# Reading substitutions in a nanobody against the arginine repressor

The target is the arginine repressor of Enterobacterales, or one domain of it. The site combines a leucine-rich helical surface with neighboring strands and loops.

Target sequence: MPTTTSPLKNLVLDVDHNDAVVVIHTSPGAAQLIARLLDSLGKSQGILGTIAGDDTIFVTPVQRLYRSEAA

Starting nanobody: QVQLQESGGGLVQAGGSLKLSCTASGLTSDNYVLGWFRQIARKKREFVASIDNGDGETNYLDSVKGRFIISRDDAKNTLYLQMNSLKPEDTAVYYCAALEFDLTRRRIRIDLYWGQGTQVTVSS

Backbone model:
């Protein structure tokens, strides 16, 4: 669990995804903070859109999240 | 490691101005956004302003739009917030935040970094 020297804890608890959507789990109440920053990225940074609840963000990237890595 | 350092806070009378600075170092990706948040006493931290690293698109909290101007110096990785026509309700700790992300097909990463905060106090 990486930490910085910032006094404020990292509010992102987990990031997961399928080939189309990224799901971000956050500390309670933090999803809206993070989503506002993500919304400022727009298509130029690879994000089509986000939906945020209290502790969960769904992010739709511009490009499909391909996972064809050979094992 | 990513480090964010804010400066420029202080005490100012209503109607006055302040300019906040945030210097970012240690970012490992070209894909990031810098922004300002604030925490008013006894309230949740709220978004204030952000600027896109790519095309420079800006976004503002409605209540500060027209009064606050976000900008950056790309060569110095420094983010600024010019705060004009300050009101007592703008009193808060202002935080610089960096969201670094990688949404490529090979590795998904999203990391949020915060500065230590700088106090802005607007007296009537």
């Amino acid at each position: 669990m990486p930490t910085t020297t910032s006094p404020l804890k990292n509010l992102v608890l987990d990031v997961d995804h399928n080939d189309a959507v990224v799901v971000i789990h956050t500390s309670p109440g933090a999803a809206q903070l993070i989503a506002r920053l993500l919304d400022s990225l727009g298509k130029s940074q690879g994000i089509l859109g986000t939906i945020a609840g209290d502790d969960t963000i769904f992010v739709t990237p511009v490009q499909r999240l391909y996972r064809s890595e050979a094992a | 490691q990513v480090q964010l350092q804010e400066s420029g806070g202080g005490l100012v009378q209503a109607g006055g101005s302040l300019k906040l600075s945030c210097t970012a170092s240690g970012l490992t990706s070209d894909n990031y956004v810098l922004g300002w948040f604030r925490q008013i006493a006894r309230k949740k931290r709220e978004f204030v302003a952000s600027i896109d690293n790519g095309d420079g698109e800006t976004n503002y909290l409605d209540s500060v739009k027209g009064r606050f101007i976000i900008s950056r110096d790309d060569a110095k990785n420094t983010l600024y917030l010019q705060m004009n026509s300050l009101k007592p309700e703008d009193t808060a700790v202002y935080y610089c935040a960096a969201l670094e992300f990688d949404l490529t097909r090979r590795r998904i990463r999203i990391d949020l970094y915060w500065g230590q905060g700088t106090q802005v106090t607007v007296s009537s």

Numbering is sequential along each chain, rather than following an antibody scheme. All structures and binding effects here are computed, and would need confirming by experiment. Each mutant is built on and compared with the parent, the best design so far. Substitutions are always in the nanobody.

## V33T/Y113F

Q: What follows from a polar CDR1 residue and one less hydroxyl in CDR3?

A: Predicted binding is essentially unchanged, and the parent stays. Val33 touches target Leu37 and Leu41; similarly sized Thr33 keeps only Leu41. Phe113 grazes target Lys9, where tyrosine has no steady contact.

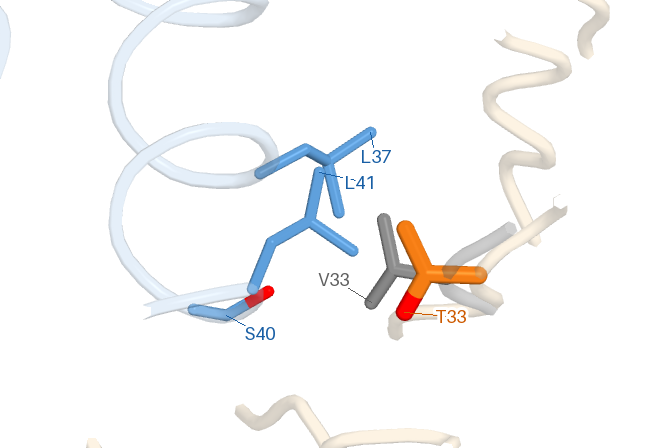
V33T beside target Leu37, Ser40 and Leu41, with the old side chain gray, the new one orange and target residues blue. The close-ups each come from a single predicted structure, whose polar contacts are dashed; only those that persist from model to model count as bonds in the text.

## V33H/L112Y

Q: How do polar rings fare in two aliphatic positions?

A: The mutant is less likely to bind, by the model. Val33 meets target Leu37 and Leu41, and CDR3 Leu112 meets target Leu11 and Ile34. The rings may suit these greasy surfaces poorly, but no reliable pose emerges to show it.

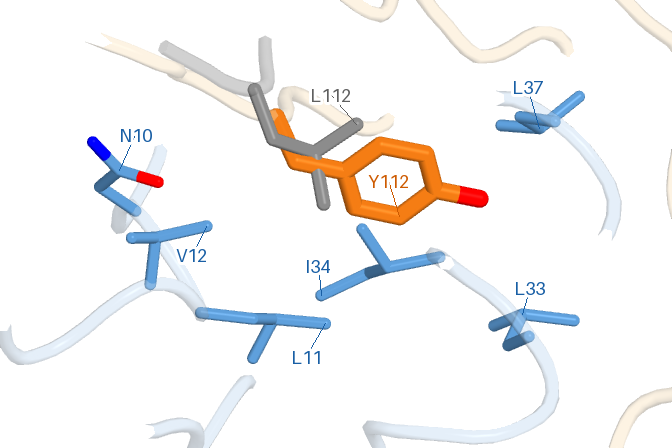
L112Y near target Leu11, Ile34 and Leu37.

## G35S/F101M

Q: What happens with serine in CDR1 and a flexible chain in CDR3?

A: The model sees little difference, so neither is kept. Ser35, like glycine, only brushes target Leu37. Met101 preserves phenylalanine's contacts with target Leu41 and Gln45 and adds Ile47, while Asp52 loses its hydrogen bond to target Gln45.

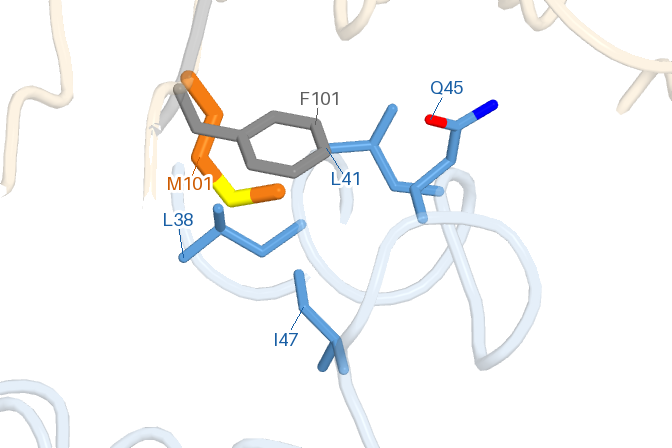
F101M among target Leu38, Leu41, Gln45 and Ile47.

## V33F/Y113L

Q: What if position 33 gains a ring and 113 loses one?

A: Binding is predicted to weaken, with no dependable pose. Tyr113 has no steady contact to lose, so crowding at Val33's spot against target Leu37 and Leu41 is the likelier cause.

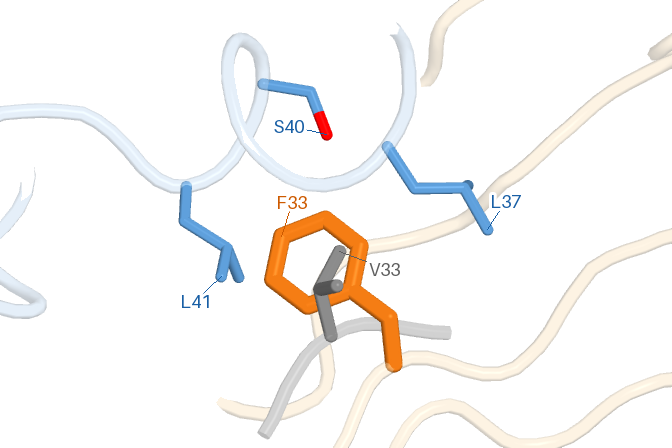
V33F beside target Leu37, Ser40 and Leu41.

## D52N/L103M

Q: What comes of neutralizing a CDR2 charge and lengthening a CDR3 side chain?

A: This pair is predicted to strengthen binding and becomes the parent. Asp52 hydrogen-bonds to target Gln45; Asn52, whose amide can donate hydrogen bonds, engages the backbone of target Ser40 and Leu41. Residue 103 shifts from target Ile47 to Pro61 and Leu65, and Phe101 picks up Ile47.

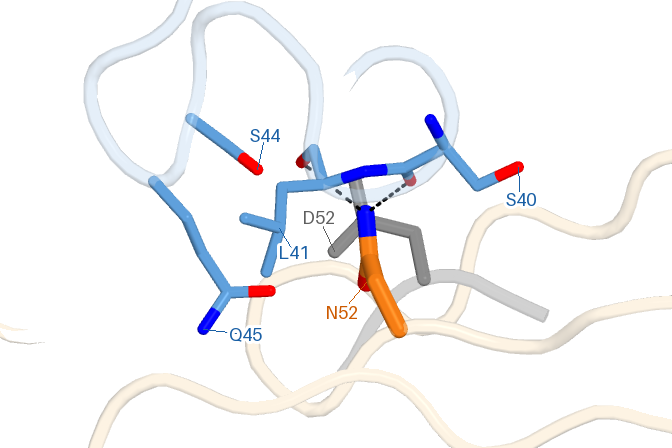
D52N with target Ser40, Leu41, Ser44 and Gln45.

## D30H/T104Y

Q: What do two peripheral substitutions in CDR1 and CDR3 do?

A: By the model, the mutant is more likely to bind, and both carry forward. Residue 30 still only skims target Gln45, and 104 has no steady contact either way. Asn53 replaces Gly54 in bonding to target Gln45, but the contacts do not clearly explain the gain.

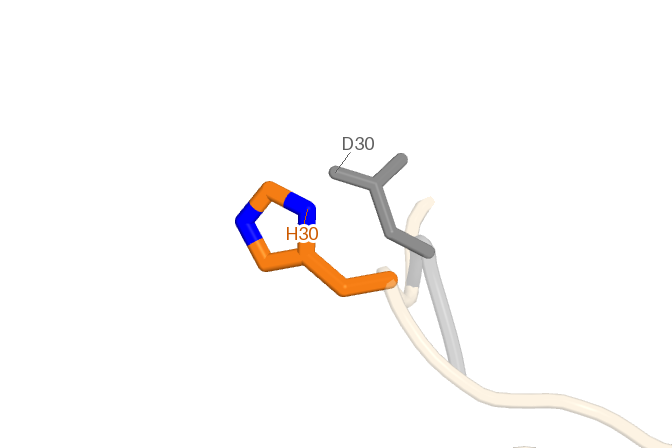
D30H, with no target residue close enough to draw.

## F101Y/M103L

Q: How does a hydroxyl at 101 combine with leucine at 103?

A: Weaker binding is predicted. Tyr101 bonds to the backbone of target Gln45 but gives up phenylalanine's packing on Leu38 and Ile47. Leu103 leaves target Pro61 and Leu65 for Ile47. The new bond apparently cannot offset the lost contacts.

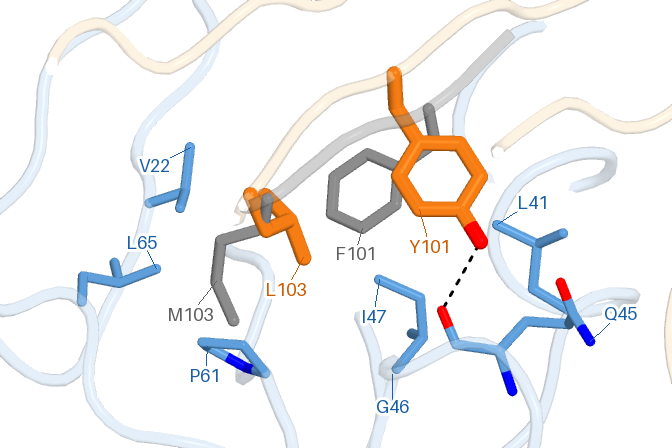
F101Y/M103L near target Leu41, Gln45, Ile47, Pro61 and Leu65.

## N52D/D55S

Q: What if a CDR2 negative charge moves from 55 to 52?

A: The mutant is far less likely to bind, by the model. Asp52 rests on target Leu41 without asparagine's bonds to Ser40, Leu41 and Gln45; binder Asn31 and Asn53 also release target Gln45. Ser55 loses only a faint touch on target Ser44, pointing to position 52.

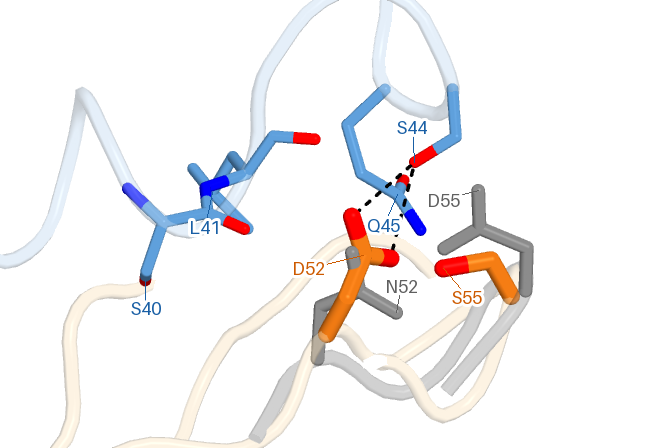
N52D/D55S by target Ser40, Leu41, Ser44 and Gln45.

## N59Y/L99G

Q: What results from enlarging a CDR2 side chain and deleting one in CDR3?

A: Predicted binding weakens sharply, and no credible pose remains. Asn59 merely grazes target Ser40, whereas Leu99 covers target Leu37 and Leu38. Glycine probably leaves a hydrophobic gap, though tyrosine may contribute.

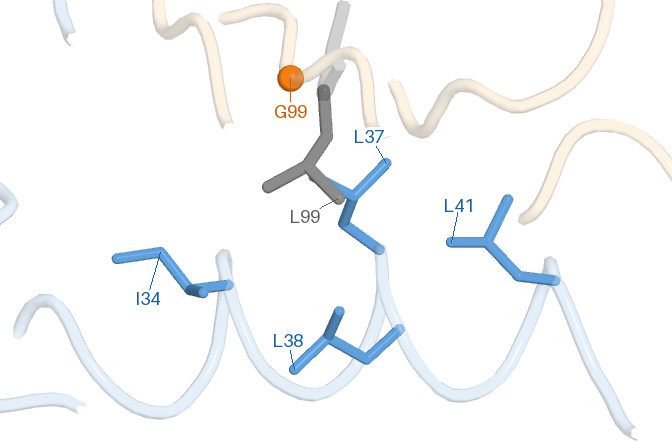
L99G facing target Ile34, Leu37, Leu38 and Leu41.

## N52D/F101W

Q: How does aspartate at 52 fare alongside tryptophan at 101?

A: The model predicts much weaker binding. Trp101 retains target Leu41 and Ile47 but loses Leu38. Asp52 again forfeits asparagine's hydrogen bonds, and Asn31 and Asn53 again release target Gln45, suggesting that the amide helps organize this network.

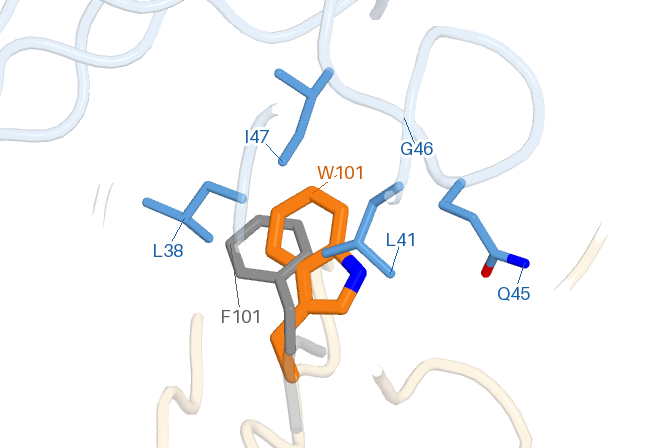
F101W among target Leu38, Leu41, Gln45 and Ile47.

## I110V/L112F

Q: What happens when one CDR3 hydrophobe shrinks and another grows?

A: The mutant is far more likely to bind, by the model, and becomes the parent. Val110 keeps isoleucine's contacts with target Val15 and Ile24. Phe112 adds target Leu37 to Leu11 and Ile34, and its backbone bonds to target Asn10 and the Leu11 backbone. The ring may seat the loop more snugly, though neither substitution is tested alone.

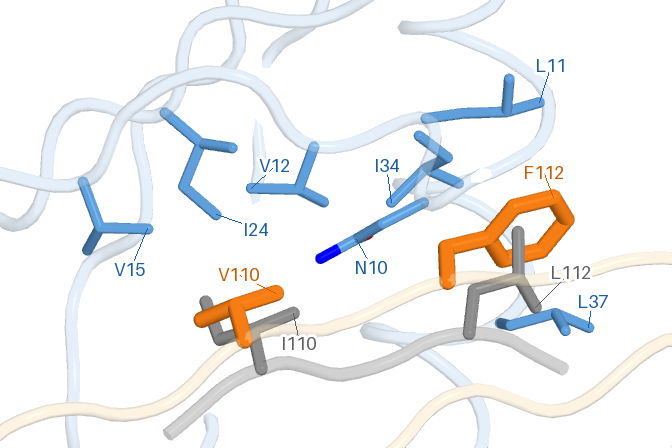
I110V/L112F against target Asn10, Leu11, Val15, Ile24, Ile34 and Leu37.

## D111P/F112M

Q: What do proline and methionine do in this stretch?

A: They are predicted to weaken binding greatly. Pro111 loses aspartate's hydrogen bond and packing with target Asn10. Met112 keeps target Ile34 and Leu37 but loses Leu11 and the backbone bonds. Proline's constrained backbone may distort the segment.

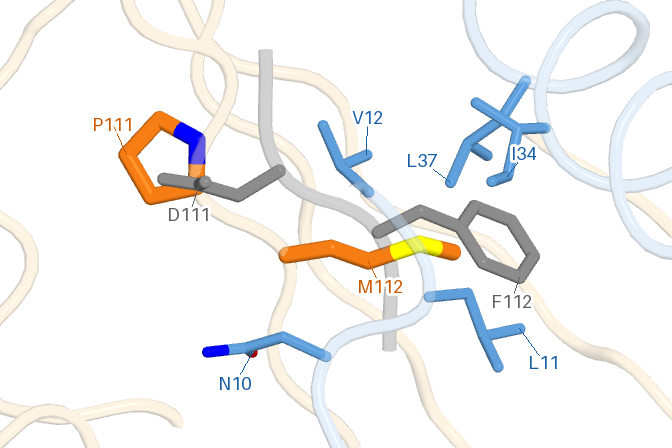
D111P/F112M near target Asn10, Leu11, Ile34 and Leu37.

## N53T/L99F

Q: How do threonine in CDR2 and a ring at 99 compare with the parent?

A: Binding becomes much less likely, by the model. Thr53 loses asparagine's bond to target Gln45. Phe99 adds target Ile34 to Leu37 and Leu38, but Val33 loses target Leu37, perhaps through crowding.

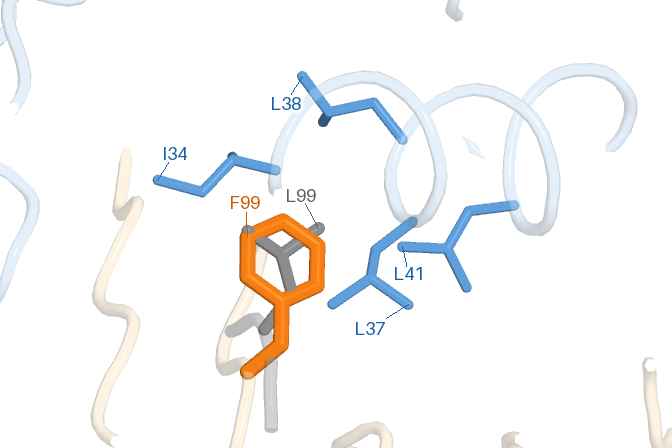
L99F facing target Ile34, Leu37, Leu38 and Leu41.

## S50H/F112S

Q: What if CDR2 gains a ring while CDR3 loses one?

A: A large loss of binding is predicted. His50 touches target Ser40 without serine's hydrogen bond. Ser112 loses phenylalanine's packing and backbone bonds, only skimming target Lys9, Leu11 and Val12; it seems too small and polar for this patch.

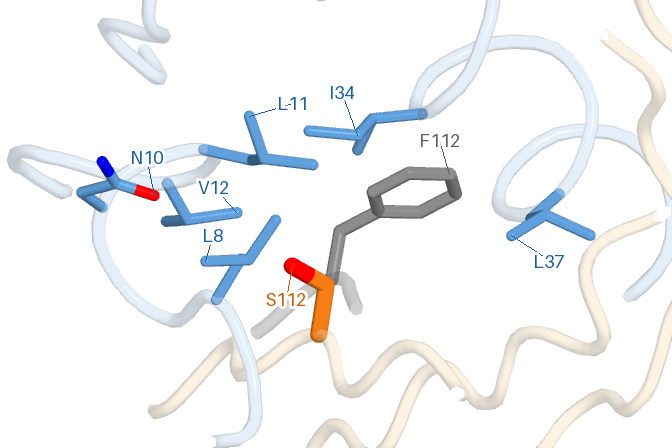
F112S near target Asn10, Leu11, Val12, Ile34 and Leu37.

## M103L/R105S

Q: What follows from shortening two CDR3 side chains?

A: The model rates binding less likely. Ser105 gives up only arginine's light touch on target Leu65. Leu103 again trades target Pro61 and Leu65 for Ile47, suggesting that methionine's reach matters, even though Tyr104 gains contacts.

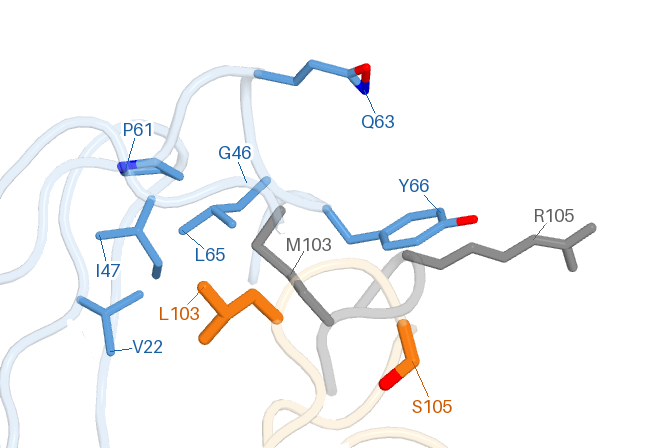
M103L/R105S near target Ile47, Pro61, Leu65 and Tyr66.

## D55L/F112V

Q: How do aliphatic residues fare at 55 and 112?

A: The pair is predicted to weaken binding. Leu55 settles against target Ser44, which aspartate only brushes. Val112 touches target Asn10 and Ile34 but loses Leu11, Leu37 and the backbone bonds, probably being too short.

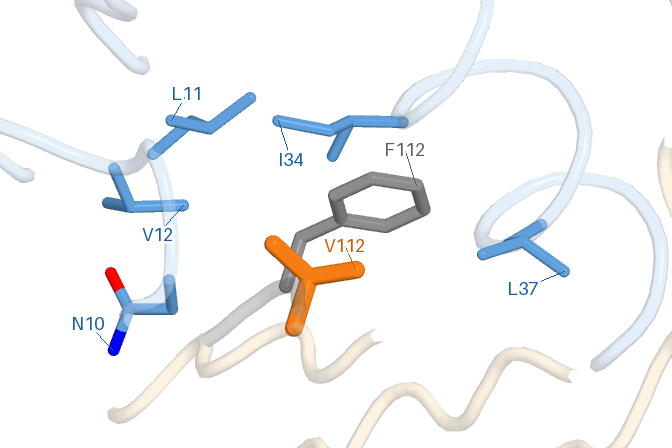
F112V beside target Asn10, Leu11, Ile34 and Leu37.

## S50Q/V110W

Q: What do larger side chains at 50 and 110 bring?

A: Modelled binding is far weaker. Gln50 keeps serine's bond to target Ser40 and adds Leu37; Trp110 extends beyond target Val15 and Ile24 to Leu38 and Val59. However, Asn31 releases target Gln45, so the extra bulk may shift the binder.

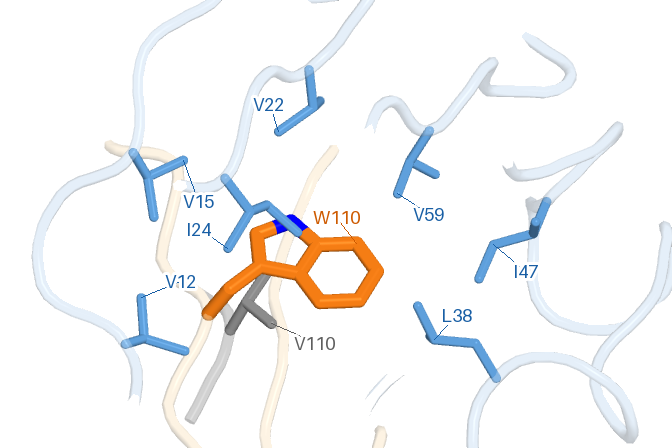
V110W among target Val15, Ile24, Leu38 and Val59.

## The resulting design

The best design carries D30H/D52N/L103M/T104Y/I110V/L112F. By the model, it is far more likely to bind than the starting nanobody, and its interface is confidently predicted.

Final sequence: QVQLQESGGGLVQAGGSLKLSCTASGLTSHNYVLGWFRQIARKKREFVASINNGDGETNYLDSVKGRFIISRDDAKNTLYLQMNSLKPEDTAVYYCAALEFDMYRRRIRVDFYWGQGTQVTVSS

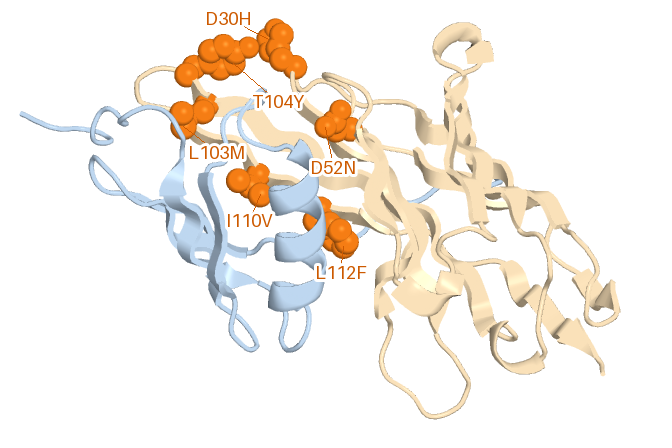
The final complex, with the target pale blue, the binder pale orange and side chains differing from the start as orange spheres.

## What this target wants

The predictions favor well-fitted hydrophobic cover. Binder Val33, Leu99 and Phe101 lie over target Leu37, Leu38 and Leu41, supported by framework Phe37 and Phe47. Met103 reaches target Pro61 and Leu65, while Ile108 and compact Val110 cover the strands. Phe112 fills the patch at target Leu11, Ile34 and Leu37, with its backbone and Asp111 bonding to target Asn10.

At the polar edge, they favor small Ser50 facing target Ser40, and neutral amides at 31, 52 and 53 around target Gln45.

They disfavor mutants with aspartate at 52, rings at 33, glycine or phenylalanine at 99, leucine at 103, proline at 111, small residues at 112, or bulk at 50 or 110. Because substitutions come in pairs, each preference is an inference, and extra contacts alone do not ensure stronger predicted binding.